Substitutions in a nanobody modelled against a Mesorhizobium Rap1a/Tai family immunity protein

The surface covered by the nanobody consisted of helical segments and neighbouring loops of the target, a Rap1a/Tai family immunity protein from an unclassified Mesorhizobium. All structures and binding effects described here are model predictions, and experiments might show something different.

Target sequence: MQIHAWRKSICLALMLSATPANSQNIVAFITGNDLNDFCMQSPIQVFGYLEGLVDGEVFEPQHYCLPEGVQIRQLKEVTCRFLQDHPESRQQPAPSLVRMSFRAAWPCP

Starting nanobody (VHH): QVQLVESGGGLVQVGGSLRLSCVVSGSTFSNKYIGWYRQAPGKRREMVADIDPYNITAYAGSVKGRFTISRDNAKKTSYLQMNNVKPEDTGVYYCRLWDDDSYWGQGTQVTVSS

Folding the sequences together gives this model.
């Protein structure tokens, strides 16, 4: 009896997930400025951010070409140096700055 | 059909300057990456410069500080400004437009002479 009511409630919950499909708009929660602040003040947050970004793109088209055996510390050092060297771009979404930092450090063939 | 047409190649003296252009037709432009690659005879093609939809640029170490990539979304055109050119800059220069799919131009020859 309660199992059938539960299944109906699950179906209604699926209707609540109808957020606007906006594939043309980019939603990014942090900018290069935010990530640069983490580089200077909270390096552990940079590791978590980069791990999330890289793992999240594992099944996506390649945005960069990381070398075999690369370590997360290297990704953090590359990212943070690029942010320091490009203050004029820090207002842009952090994922764009990170991806381009990796492409600069490890040019794709 | 997507077409990329490079132009502006030619002979340039060591230390000189040259500007390459890449005109894109048959595709959206402003939401895509665009890049310049080069290939010398008998060598692998290598990245020279990239620019993303947010105008963030990346350069190969060998050209950083000498080359500048830019884009004009209204004209669907990318430019590569090559300053202080060196003999090792000689090669065929290709533009590339990509996101999920990748498109290449046919290339323009740059020859650096002493």

Residues are numbered sequentially along each chain, not by an antibody scheme. At the start, the binder's CDR2 lay across target F82, Q92, P93, S96, L97, M100 and A104. Target R103 formed a salt bridge with binder D50 and a hydrogen bond with binder Y37, and lay near binder W98 and R96. Each mutant was made from, and compared with, the best design so far, called the incumbent. All substitutions are in the binder.

D52Y+I56L+W98E greatly reduced predicted binding. In the incumbent, D52 had rested against target M100, I56 in a largely hydrophobic patch, and W98 against target R103. The mutant could not be docked with confidence, so the loss could not be traced to any one substitution.

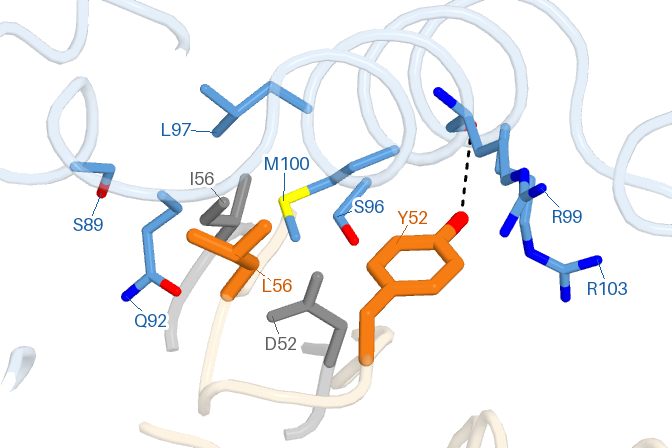
I56L and D52Y near target Q92, S96, L97 and M100, with old side chains in gray, new ones in orange and target residues in blue. The close-ups each come from a single predicted structure, whose polar contacts are dashed; the text follows the consensus of the predictions, so the two can differ.

Y54R, in CDR2, gave a much lower predicted affinity. The tyrosine had lain against target Q92 and P93, and with arginine no reliable complex emerged. Aromatic rings stack well on proline, and a flexible, charged chain was probably a poor replacement.

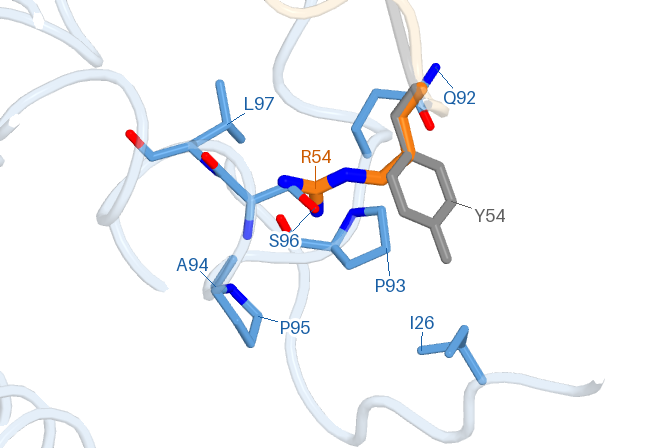
Y54R laid onto the earlier design's pose, near target I26, Q92 and P93.

I56L on its own was predicted to impair binding severely. The isoleucine had contacted target F82, Q92, S96, L97 and M100, whereas the leucine mutant had no dependable binding mode. The two residues are equal in size and similarly hydrophobic, which suggests that shape mattered, particularly isoleucine's branch at the β-carbon. This substitution could have sufficed to explain the first mutant's result.

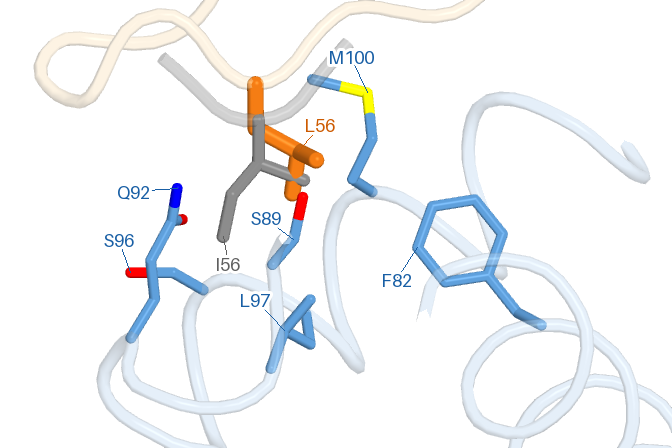
I56L among target F82, Q92, S96, L97 and M100.

Y54E was expected to hurt binding badly. The ring that had covered target Q92 and P93 was gone, and the nanobody's placement became uncertain. Since both charges fared poorly here, the likely cause was loss of the flat, uncharged ring.

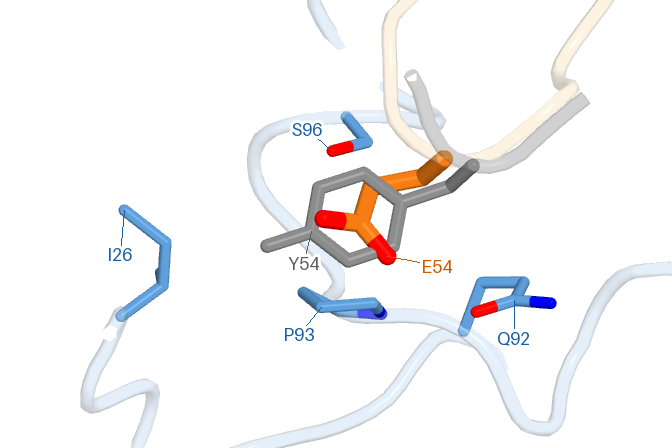
Y54E laid onto the earlier design's pose, beside target I26, Q92, P93 and S96.

D52S left predicted binding essentially unchanged. Serine only grazed target M100, against which the aspartate had rested. Elsewhere, binder D50 met M100, Y33 met target R103, and R96 moved away from R103 and hydrogen-bonded to the backbone of target C108, while Y37 lost its bond to R103. These shifts may have cancelled out, and the incumbent was kept.

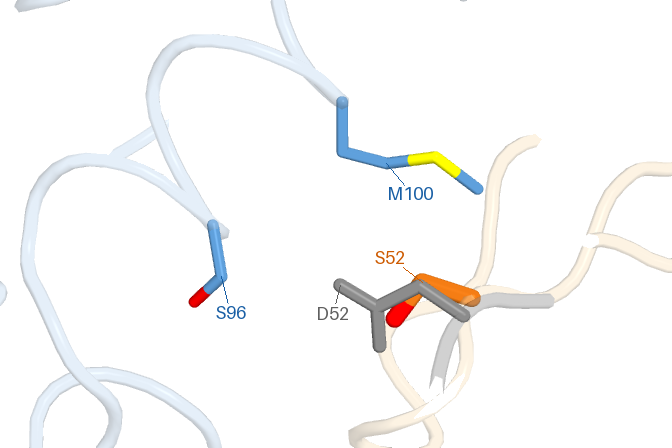
D52S next to target S96 and M100.

With Y54T+A58M+Y59L, predicted affinity was far lower. Y54 had covered target Q92 and P93, A58 had sat against M100, R103 and A104, and Y59 had only brushed A104. No trustworthy complex was obtained. Losing the ring at 54 was a plausible cause, though methionine may also have crowded position 58.

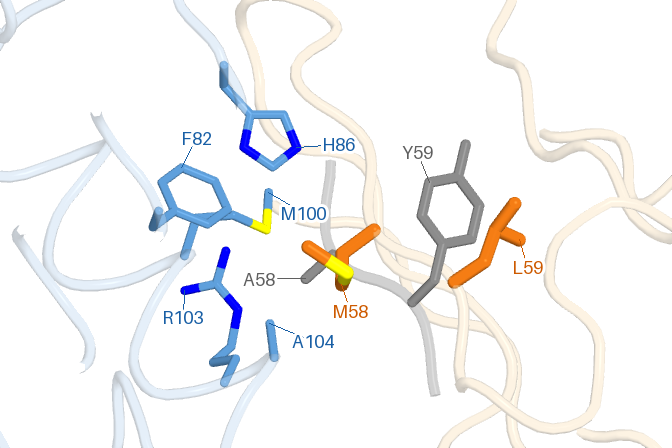
A58M and Y59L near target F82, H86, M100, R103 and A104.

Y59T improved predicted binding. This CDR2 position made only glancing contact with target A104 both before and after, so the contacts did not explain the gain. The mutant became the incumbent.

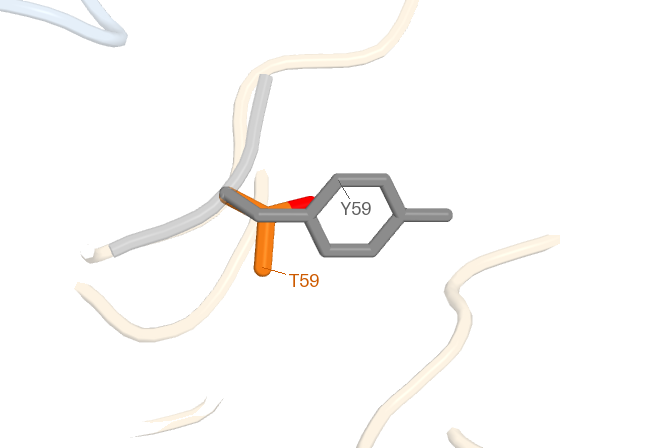
Y59T, with no target residue close enough to be drawn.

I56V+D100S was expected to help binding, and both substitutions were carried forward. Valine kept the contacts that isoleucine made in the incumbent, with target F82, Q92, L97 and M100. Unlike leucine it is β-branched, consistent with a preference for that shape. In CDR3, D100 had touched target P61, whereas serine made no lasting contact. Neither substitution was tested alone, so neither could be given the credit.

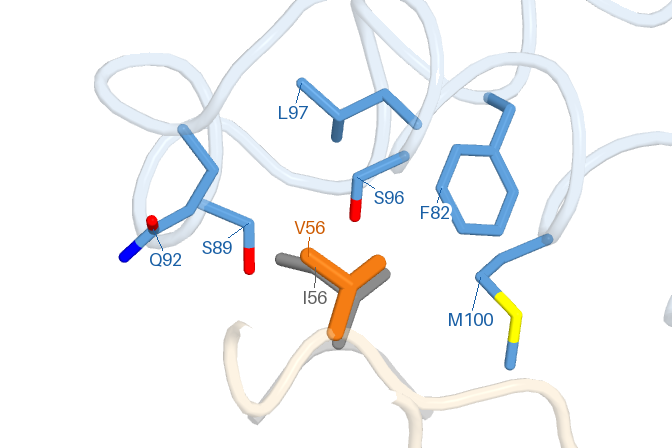
I56V among target F82, S89, Q92, L97 and M100.

Y33P+D52R+T59S sharply lowered predicted affinity. In the incumbent, Y33 of CDR1 had leaned on target H63 and M100, D52 had hydrogen-bonded to S96 and touched M100, and T59 had skimmed A104. The mutant found no convincing position on the target. Arginine may have been too long for position 52, or proline may have distorted the backbone.

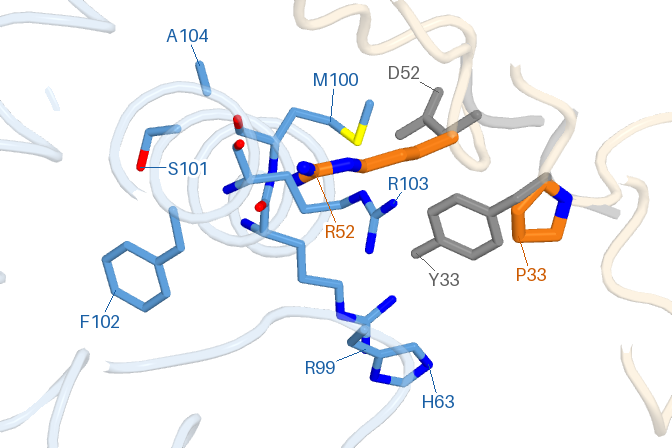
Y33P and D52R laid onto the earlier design's pose, near target H63, R99, M100 and R103.

For D52Y+Y54W, predicted binding was strongly reduced. The aspartate had bonded to target S96 beside M100, and the tyrosine had lain over Q92, P93 and S96; where the enlarged pair would sit remained unresolved. Every mutant so far with a large residue at 52 had fared poorly, hinting at limited room, although each carried other changes. Tryptophan at 54 could not be judged separately.

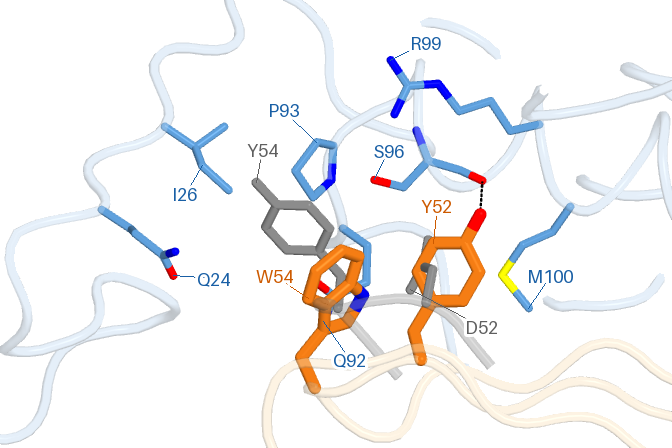
Y54W and D52Y near target I26, Q92, P93, S96 and M100.

N55G+V56I+A58E was predicted to impair binding heavily. N55 had made no persistent contact, V56 had filled the patch around target F82 and L97, and A58 had adjoined M100, R103 and A104. The mutant yielded no credible docking. Isoleucine had already been accommodated at 56, so suspicion fell on a looser CDR2 with glycine, or on glutamate being too large at 58 despite the nearby positive charge.

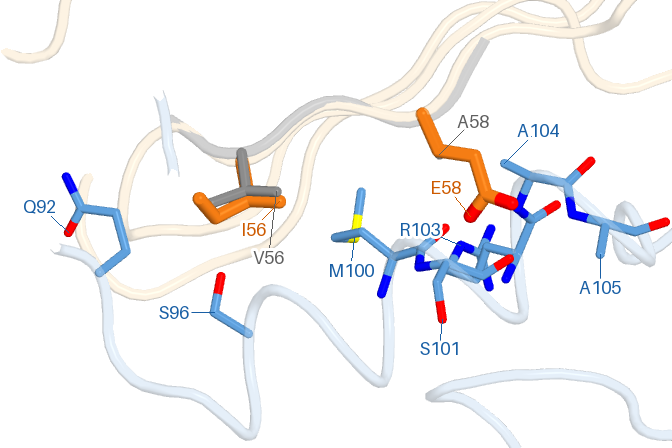
V56I and A58E laid onto the earlier design's pose, near target Q92, M100, R103 and A104.

D50N resulted in a far lower predicted affinity. The aspartate's salt bridge with target R103 disappeared, and asparagine merely grazed R103 and M100. Binder Y33 traded its packing against target H63 for a hydrogen bond, and the Y54 backbone bonded to target Q92, but these did not compensate. Asparagine is nearly the same shape as aspartate, so the negative charge appeared to be what mattered.

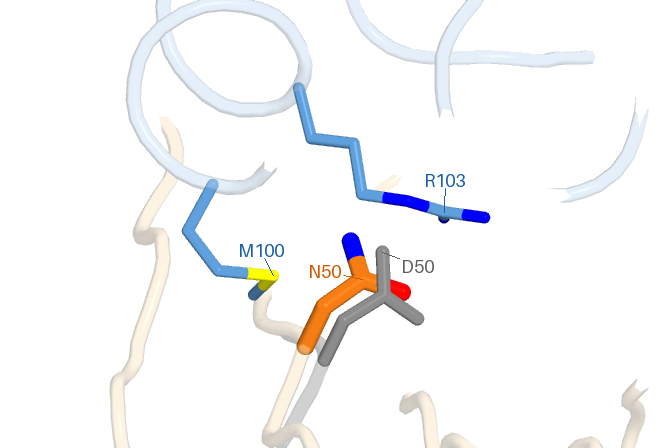
D50N beside target M100 and R103.

Y33G+T57V+D99G raised predicted affinity and became the incumbent. Glycine at 33 gave up the contacts with target H63 and M100, while glycine at 99, a position previously without steady contact, lightly touched Q62 and H63. T57 had skimmed target F82 and M100, whereas V57 hydrogen-bonded through its backbone to H86. Binder D50 also gained contact with target M100, V56 with S89, and R96 with the C108 backbone, while Y37 lost its bond to R103 and A58 drew away from M100 and R103. The nanobody seemed to have settled slightly differently, and no single substitution could be credited.

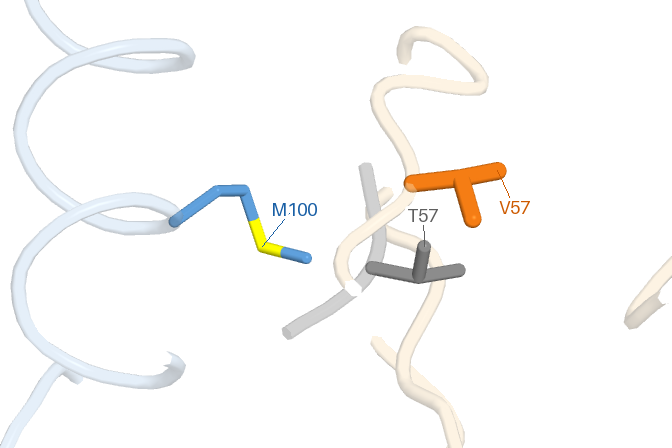
T57V near target M100.

P53L made no appreciable difference to predicted binding and was not kept. Neither proline nor leucine at this CDR2 position engaged the target consistently, which probably explains the tolerance.

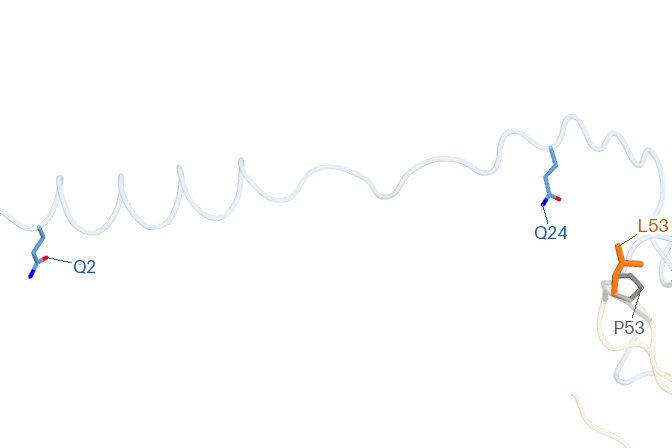
P53L with target Q2 and Q24.

After N31D, predicted binding was about the same, and the incumbent stood. Both residues only brushed target Q24 from CDR1, so the added charge apparently found no useful partner.

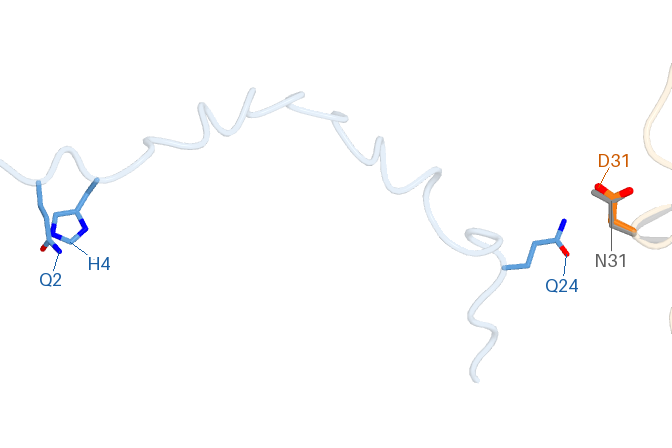
N31D with target Q2, H4 and Q24.

D52N+Y54R+R96Q was expected to hurt binding considerably. Asparagine preserved the aspartate's hydrogen bond to target S96 and its contact with M100. Arginine at 54 hydrogen-bonded to target Q92 and touched P93, but lost the tyrosine's contact with I26. In CDR3, glutamine replaced an unfavorable like-charge pairing with a hydrogen bond to target R103, yet forfeited R96's bonds to the backbone of C108 and P109. Y54R had been damaging alone and was the likeliest cause, though R96Q may have contributed.

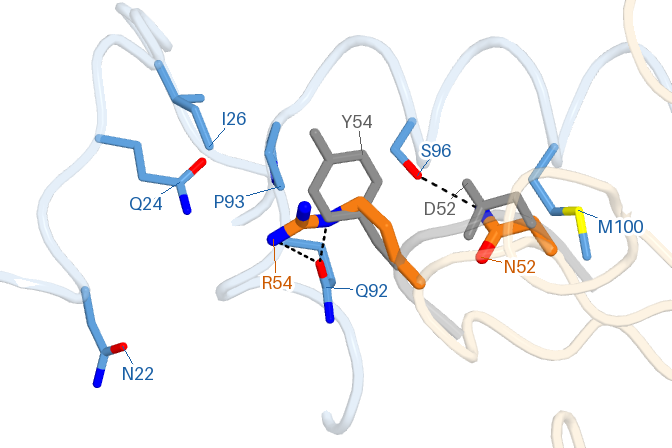
Y54R and D52N near target I26, Q92, P93, S96 and M100.

The best design overall was therefore Y33G+I56V+T57V+Y59T+D99G+D100S. Its modelled interface was confident, and its predicted binding was far better than that of the starting nanobody.

Final sequence: QVQLVESGGGLVQVGGSLRLSCVVSGSTFSNKGIGWYRQAPGKRREMVADIDPYNVVATAGSVKGRFTISRDNAKKTSYLQMNNVKPEDTGVYYCRLWGSDSYWGQGTQVTVSS

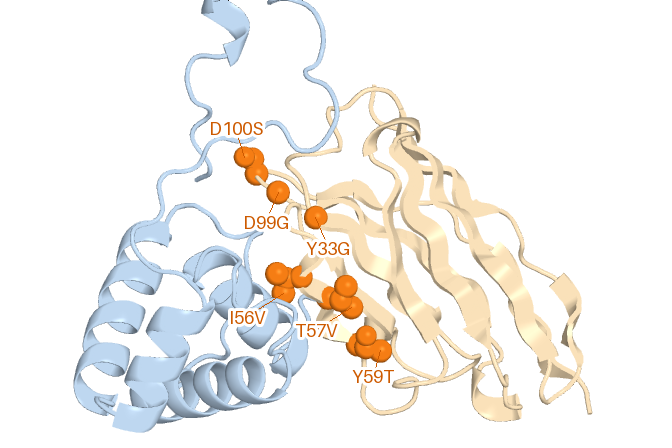
The final complex, with the target in pale blue, the binder in pale orange and side chains that differ from the start as orange spheres.

Taken together, the predictions favored an interface carried mainly by CDR2. They called for a negative charge at binder position 50 to pair with target R103, tyrosine at 54 against target I26, Q92 and P93, and a β-branched hydrophobic residue at 56, valine or isoleucine, against target F82, L97 and M100. Position 52, beside target S96 and M100, accepted a small polar residue, either aspartate or serine. Supporting contacts came from the backbone of binder V57 to target H86, M47 on target P107, W98 on target M100 and R103, S102 on target Q62, and R96 bonded to the backbone of target C108 and P109, although their contributions were not isolated. Threonine was preferred to tyrosine at 59, and positions 31 and 53 tolerated the changes tried. The clearest things to avoid, by these predictions, were neutralizing D50, replacing Y54 with a charged residue and placing leucine at 56. Larger side chains at 52 and 58 also looked unfavorable, but were tested only alongside other substitutions.